The target was a plasmid stabilization system protein from Anaerovibrio.

Target sequence: MKYTVIVSPNAKEQLVTKAAELTIVQDEALGQKFIDAFISGKESLENMPERGARRLKYLPPMYRLIPFWLHLWLVYRVNKKEKVVYIDLVLDDRSDYGSLFDT

Starting binder sequence: KKDKKKLLKFFKSMAKKFRDKTEDKEDSENFDEVLEEVLDEMVDEAREKGYDELVPVIRFIFKRLFRIELQ

The predicted pose of the binder on its target:
Amino acid sequence: MKYTVIVSPNAKEQLVTKAAELTIVQDEALGQKFIDAFISGKESLENMPERGARRLKYLPPMYRLIPFWLHLWLVYRVNKKEKVVYIDLVLDDRSDYGSLFDT
Amino acid sequence: KKDKKKLLKFFKSMAKKFRDKTEDKEDSENFDEVLEEVLDEMVDEAREKGYDELVPVIRFIFKRLFRIELQ
């Protein structure tokens, strides 16, 4: 059972920006590792996408998250009927309402 | 270098333009053409501003993240 994973325009902008930051400010090797980590995280959502936590207090309850990079999480929702996962944003657990969990 | 801050600022403006250009078209039957057009515009703008060194970076990031072919 395999889901199609779609990345939103907003998440694409966040990913391009972070990849560029790492590549330009640090080096291409780090940028490549970041992109590989994202691709791995995205591909992991093709199977068992409902494993992600649903405890984002400031987001609608259908949103789940998984980590894919230091301090960065993919925030996504699952459409079981259409077999589609939507990655809607990338969340930095240090900078925005840094409480990803109630505890 | 001092240039890295300006390069990053330019790249961030490109990323926003990319989002704006693709926001309404992710489901369109010509979406691949939209992506290639946006990539070409980004490369052209980088060259106009003297950031030719960014062209490989632009192609690398977009090819890997979005599977846009290098032409």

All structures and binding outcomes here were predicted by computation, and none was measured in an assay.

The first step introduced F66L and E69P into the binder. Phe66, in helix 3, lay against target Lys12 and Val16, while Glu69, in the terminal loop, had no lasting partner. Computationally, the variant bound less well than the starting design, which remained the running best. Leu66 lost both contacts and Pro69 only grazed target Lys12, although binder Ile68 reached target Phe38 and Lys42. Losing the aromatic ring may have outweighed that gain.

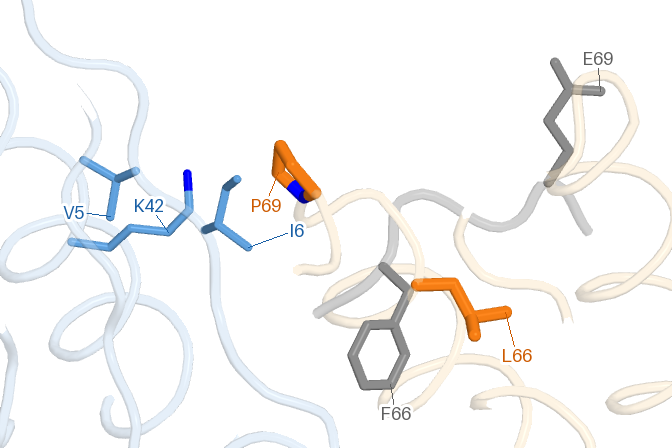
E69P and F66L near target Val5, Ile6 and Lys42, with the old binder laid onto the new pose, old side chains in gray, new ones in orange and target residues in blue. These views use one predicted model apiece and draw its polar contacts as dashes; the text counts only contacts that most of the models share.

The next step combined L7I and L8I in helix 1 with L54F and L65F in helix 3. Binder Leu7 and Leu54 touched target Ile24, Leu8 touched target Ala20 and Glu21, and Leu65 nestled among target Leu15, Val16, Ile35 and Phe38. These substitutions probably left the binder holding far less tightly than the running best, by prediction. Phe65 added target Ala19, but Ile8 traded target Ala20 for Ile24, and binder Phe11 and Phe66 both lost target Val16. Larger or differently branched side chains may have displaced their neighbors.

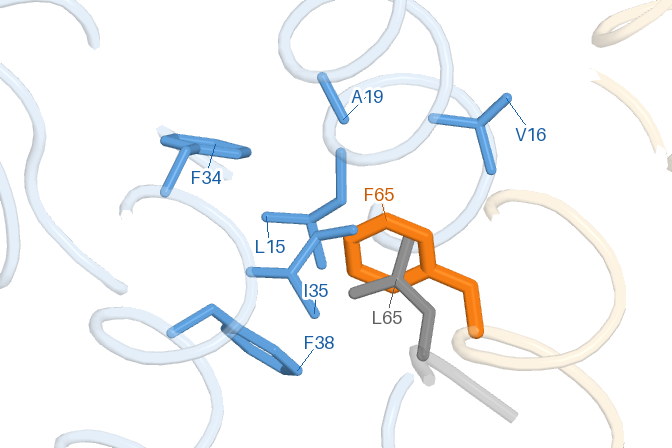
L65F among target Leu15, Val16, Ala19, Phe34, Ile35 and Phe38.

E23D and F62P followed. Binder Glu23, in helix 1, touched target Pro9, and Phe62, in helix 3, touched target Val16. The mutant looked like a step backward in predicted binding. Asp23 kept its partner, but Pro62 had none, and binder Val57 and Phe60 lost target Thr23 and Gly31, respectively. Proline cannot donate a backbone hydrogen bond and may have distorted the helix.

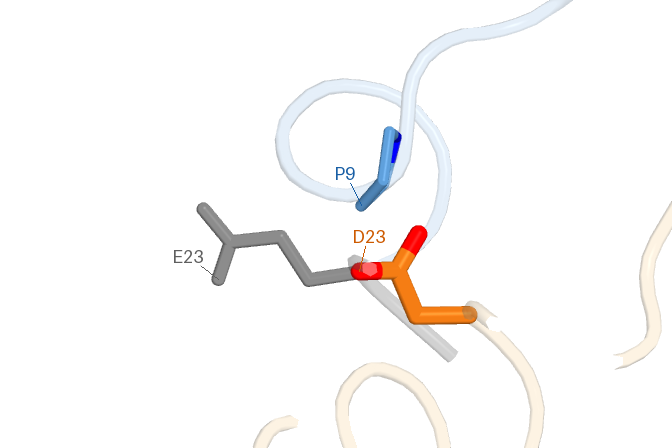
E23D beside target Pro9.

F66L was then tried with I68L and L70S. Binder Phe66 covered target Lys12 and Val16, whereas the two loop residues made no persistent contact. The computed binding compared unfavorably with the running best. Leu68 reached target Phe38, Ile39 and Lys42, but Leu66 retained only Lys12, and Ser70 stayed free. The new loop contacts apparently could not offset a cost elsewhere, perhaps at position 66.

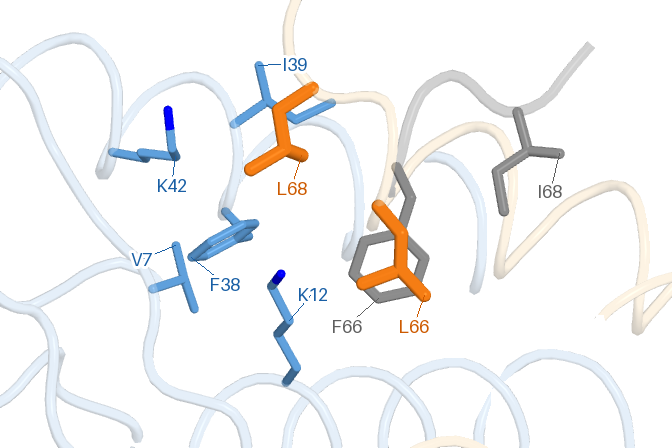
I68L and F66L near target Val7, Lys12, Phe38, Ile39 and Lys42, with the old binder laid onto the new pose.

Another step made K12L, F60M and Q71D. Binder Lys12, in helix 1, touched target Thr17; Phe60, in helix 3, spanned target Glu28, Gly31, Gln32 and Ile35; and terminal Gln71 was unengaged. The model suggested tighter binding, and all three substitutions entered the running best. Leu12 kept Thr17, Met60 touched only Gln32, and Asp71 remained free. Binder Leu8 gained target Ile24 as Lys4 lost it. Flexible methionine may have suited this partly polar surface better than a rigid ring, but no substitution was tested alone.

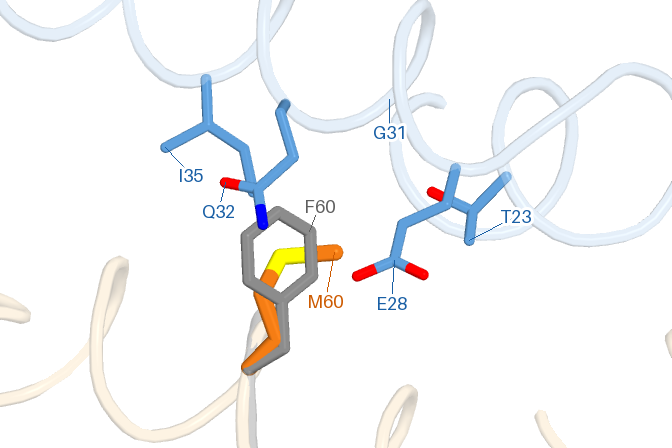
F60M near target Thr23, Glu28, Gly31, Gln32 and Ile35.

F11N and F62Y came next. Binder Phe11, in helix 1, rested on target Ala20 and Ile24, and Phe62 on target Val16. In the prediction, this mutant looked like a large step backward. Tyr62 kept its contact, but Asn11 exchanged its nonpolar contacts for a hydrogen bond to the backbone of target Thr17. Binder Leu8 and Ile61 also lost target Ala20. A small amide was presumably poor cover for this hydrophobic patch.

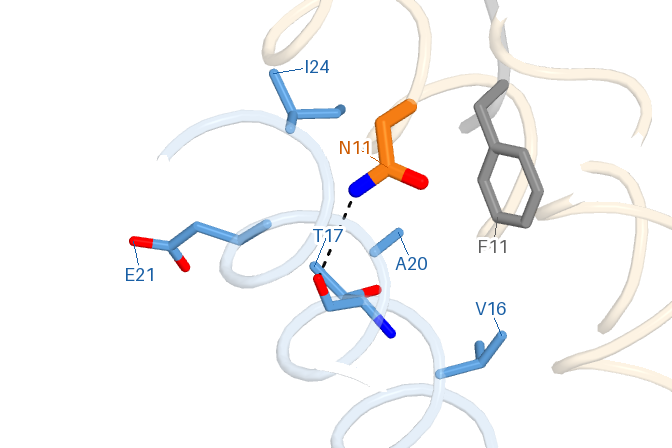
F11N near target Val16, Thr17, Ala20, Glu21 and Ile24.

The following step joined F11Q, A15V and R19I in helix 1 with V57L in helix 3. Binder Phe11 covered target Ala20 and Ile24, Ala15 brushed target Val16, Arg19 formed a salt bridge with target Glu13, and Val57 met target Thr23 and Ile24. Computationally, the variant bound far worse than the running best. It could not be placed reliably on the target, so its contacts were unknown. A polar residue at position 11 was one plausible cause among several.

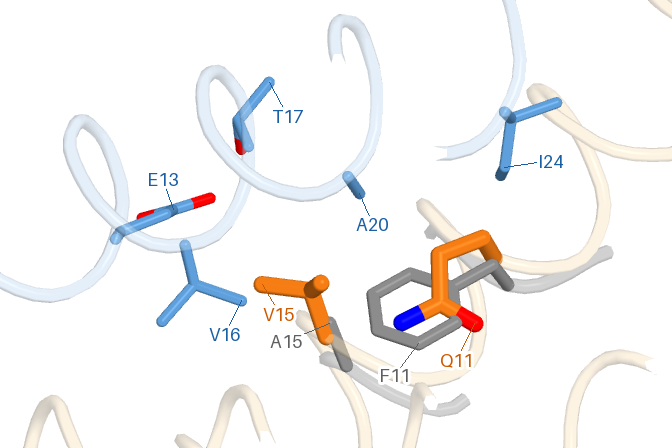
F11Q and A15V near target Glu13, Val16, Thr17, Ala20 and Ile24.

F11Q was also combined with L54F, L65R and E69D. Binder Phe11 and Leu54 shared target Ile24, Leu65 sat among target Leu15, Val16, Ile35 and Phe38, and Glu69 was free. The binder was expected to hold much less tightly, and no dependable binding arrangement emerged. Glutamine and arginine put polar groups at both main hydrophobic patches, where shedding water would probably have been costly.

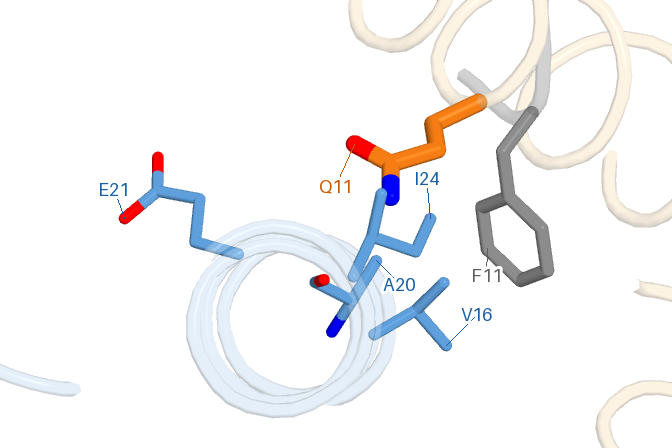
F11Q near target Val16, Ala20, Glu21 and Ile24, with the variant laid onto the earlier design's pose.

The next step made L8A, E26Q, F62Q and E69M. Binder Leu8 touched target Ala20, Glu21 and Ile24; Glu26, in a loop, formed a salt bridge with target Lys12; Phe62 touched target Val16; and Glu69 had no partner. The modelled result looked like a setback. The binder shifted, bringing its Phe31 against target Pro9, Lys12 and Glu13, while Gln26 touched Pro9 and hydrogen-bonded to Glu13. Ala8 only skimmed target Ile24 and Val25, and Gln62 and Met69 were unengaged. Reduced hydrophobic cover may have let the binder slide.

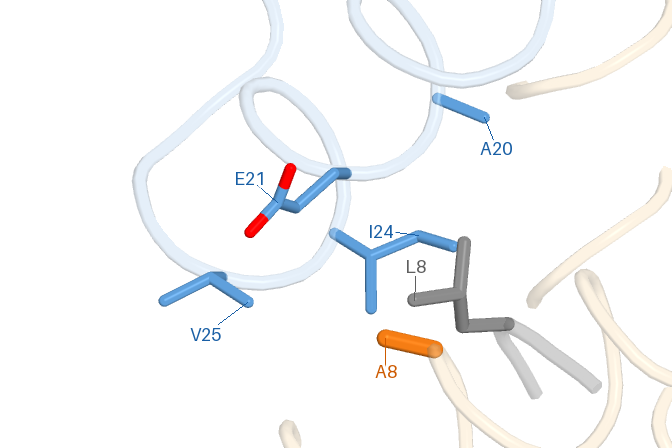
L8A near target Ala20, Glu21, Ile24 and Val25.

F62L and R64H both altered helix 3. Binder Phe62 touched target Val16, while Arg64 hydrogen-bonded to target Gln32, lay along Ile35 and formed a salt bridge with Asp36. Computed binding was far poorer than for the running best. Neither new residue held on to the target, and binder Leu65 lost Ile35. Histidine, shorter and mostly uncharged, probably could not replace arginine's reach and charge.

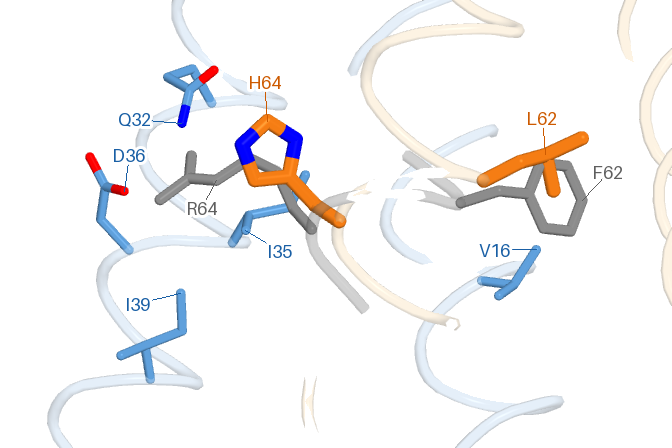
R64H and F62L near target Val16, Gln32, Ile35, Asp36 and Ile39.

L7T, F11V and R19I then changed helix 1. Binder Leu7 touched target Ile24, Phe11 touched target Ala20 and Ile24, and Arg19 paired with target Glu13. The prediction pointed to looser binding. Thr7 kept its contact, Val11 reached only Ala20, and Ile19 lay against target Pro9, Lys12 and Glu13 without a salt bridge. Valine was nonpolar but probably too small for the patch, and the lost charge pair may also have mattered.

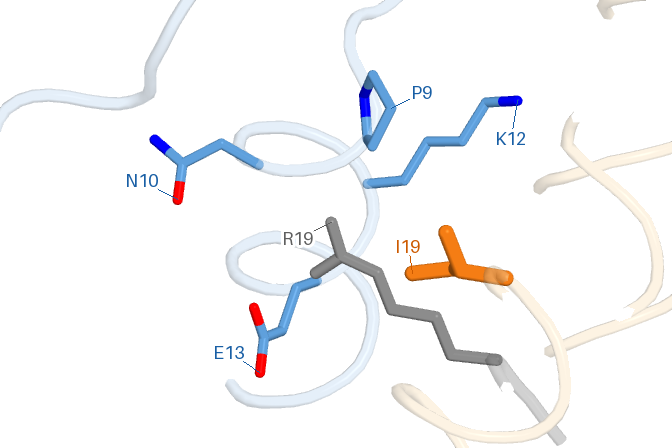
R19I near target Pro9, Asn10, Lys12 and Glu13.

A further step brought L8V, F11Y and R64V. Binder Leu8 and Phe11 both covered target Ala20 and Ile24, and Arg64 engaged target Gln32, Ile35 and Asp36. By the model's estimate, the mutant was a major step backward, with no trustworthy placement on the target. Valine could not supply arginine's polar bonds, though the helix 1 substitutions may have contributed as much.

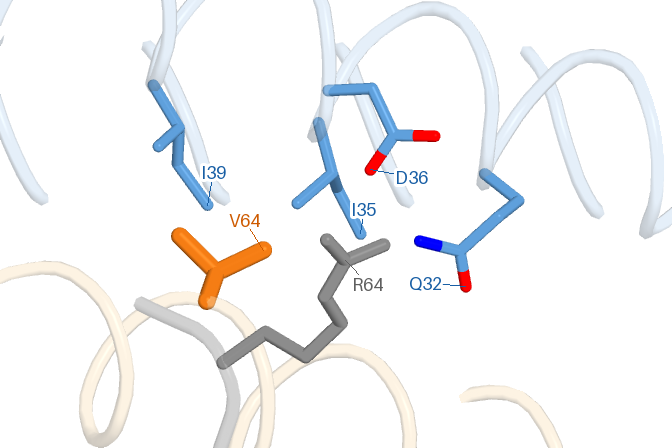
R64V near target Gln32, Ile35, Asp36 and Ile39.

S13K, M60R, F66L and E69P were tested together. Binder Ser13, in helix 1, and Glu69 were unengaged, Met60 touched target Gln32, and Phe66 touched target Lys12 and Val16. Computationally, this binder compared unfavorably with the running best. Yet Arg60 kept Gln32 and added a salt bridge with target Glu28, Leu66 kept both partners, and Pro69 met target Lys12, while Lys13 stayed free. The contacts did not explain the decline.

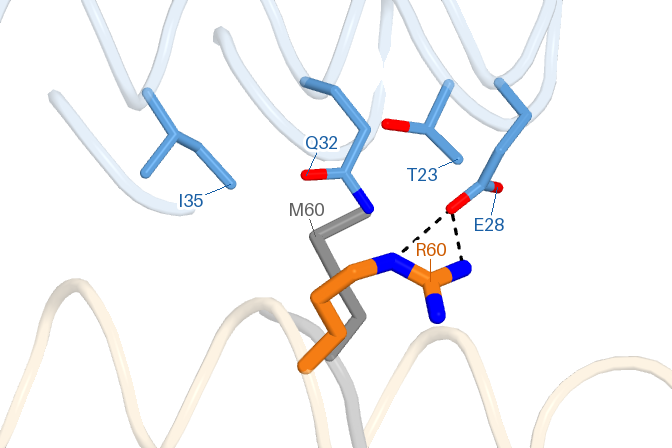
M60R near target Thr23, Glu28, Gln32 and Ile35.

F11Y was next paired with L54V. Binder Phe11 lay over target Ala20 and Ile24, and Leu54 also touched Ile24. The pair was predicted to loosen binding greatly, and the arrangement of the complex became uncertain. Tyrosine's hydroxyl may have been unwelcome in this nonpolar site, and the shorter valine may have left a gap.

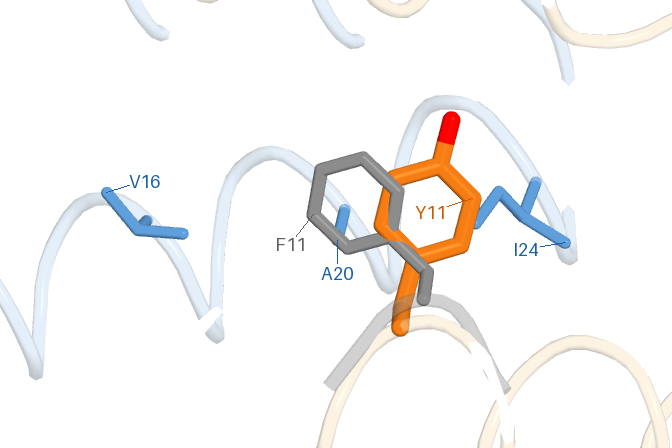
F11Y near target Val16, Ala20 and Ile24, with the variant laid onto the earlier design's pose.

The next step combined F66Y and I68L. Binder Phe66 touched target Lys12 and Val16, and Ile68 had no regular partner. The mutant looked like an improvement in predicted binding and became the running best. Tyr66 retained only Lys12, while Leu68 settled against target Val7, Phe38 and Lys42. Because I68L had earlier failed to give a gain alongside F66L and L70S, its extension of the hydrophobic interface may have paid off only with an aromatic ring at position 66.

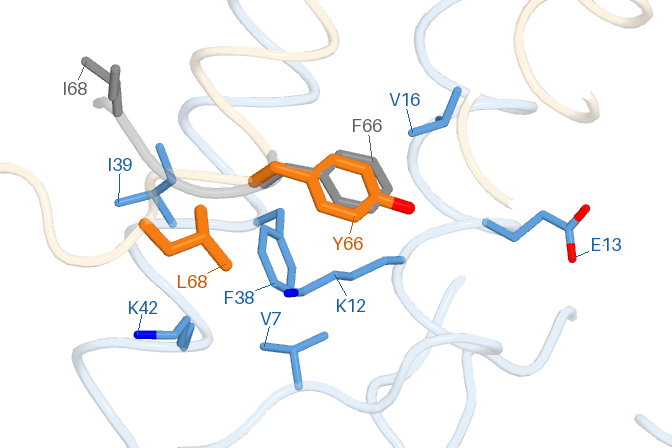
I68L and F66Y near target Val7, Lys12, Glu13, Val16, Phe38, Ile39 and Lys42, with the old binder laid onto the new pose.

T22I in helix 1, I58M in helix 3, and E69P and L70S in the terminal loop all replaced binder residues without lasting target contacts. The variant was computed to bind better than the running best, and all four substitutions were carried forward. Only Pro69 approached the target, grazing Lys42, while binder Arg19 and Phe62 lost their packing against target Glu13 and Val16, respectively. The contacts did not account for the gain, though proline may have steadied the loop beside binder Leu68.

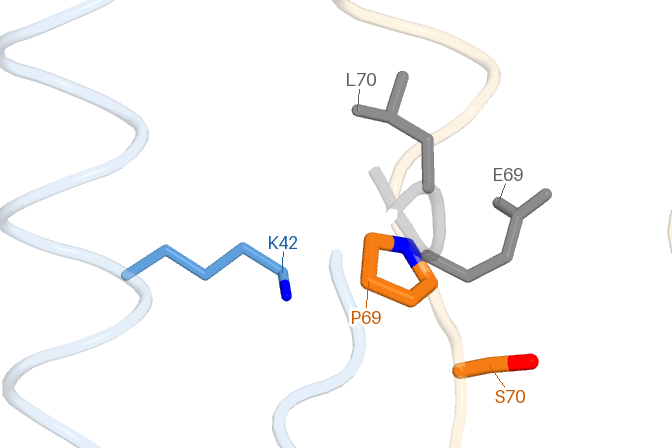
E69P and L70S near target Lys42.

E26Q was then tried with M42I. Binder Glu26 formed a salt bridge with target Lys12, and Met42, in helix 2, made no sustained contact. Predicted binding was about as tight as before, so the running best was retained. Gln26 hydrogen-bonded to the same lysine, and Ile42 stayed off the target. A neutral polar partner therefore seemed sufficient there.

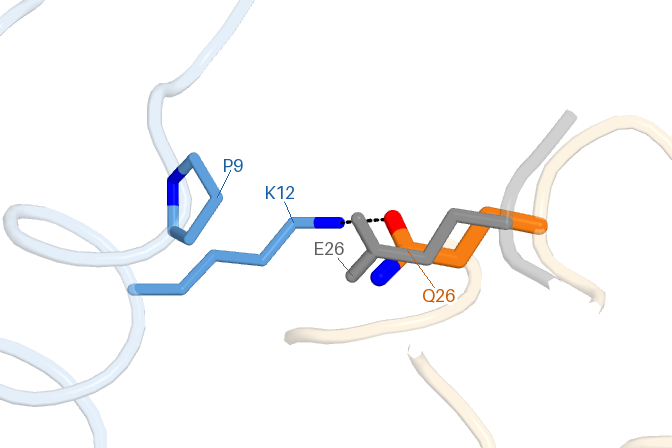
E26Q near target Pro9 and Lys12.

The best design overall carried K12L, T22I, I58M, F60M, F66Y, I68L, E69P, L70S and Q71D. It had a confidently modelled interface and was predicted to bind far better than the starting design.

Final binder sequence: KKDKKKLLKFFLSMAKKFRDKIEDKEDSENFDEVLEEVLDEMVDEAREKGYDELVPVMRMIFKRLYRLPSD

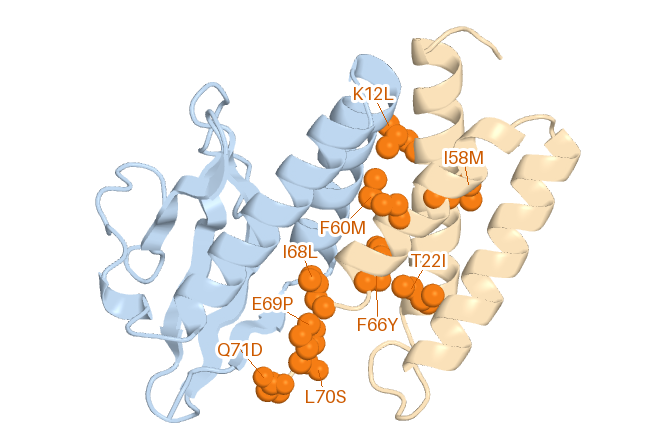
The whole final complex, with the target in pale blue, the binder in pale orange and side chains that differ from the start as orange spheres.

The predictions favored close hydrophobic cover of two target patches, although grouped substitutions left each position's share uncertain. Binder Leu7, Leu8, Phe11, Leu54, Val57 and Ile61 enclosed the patch around target Val16, Ala20 and Ile24. Every variant that replaced Phe11, whether with asparagine, glutamine, valine or tyrosine, fared worse. Binder Leu65 and Leu68 covered the adjoining patch of target Val7, Leu15, Ile35 and Phe38, with leucine at position 65 preferred to a ring or a charge.

Around these patches, the predictions favored arginine at binder position 64 for target Gln32 and Asp36, and glutamate or glutamine at position 26 for target Lys12. The better designs also had leucine at position 12, methionine at 60 and an aromatic residue at 66. The changes to avoid were polar or smaller side chains over the hydrophobic patches, proline within helix 3 and the loss of Arg64. Added contacts, even a salt bridge, did not by themselves assure better predicted binding.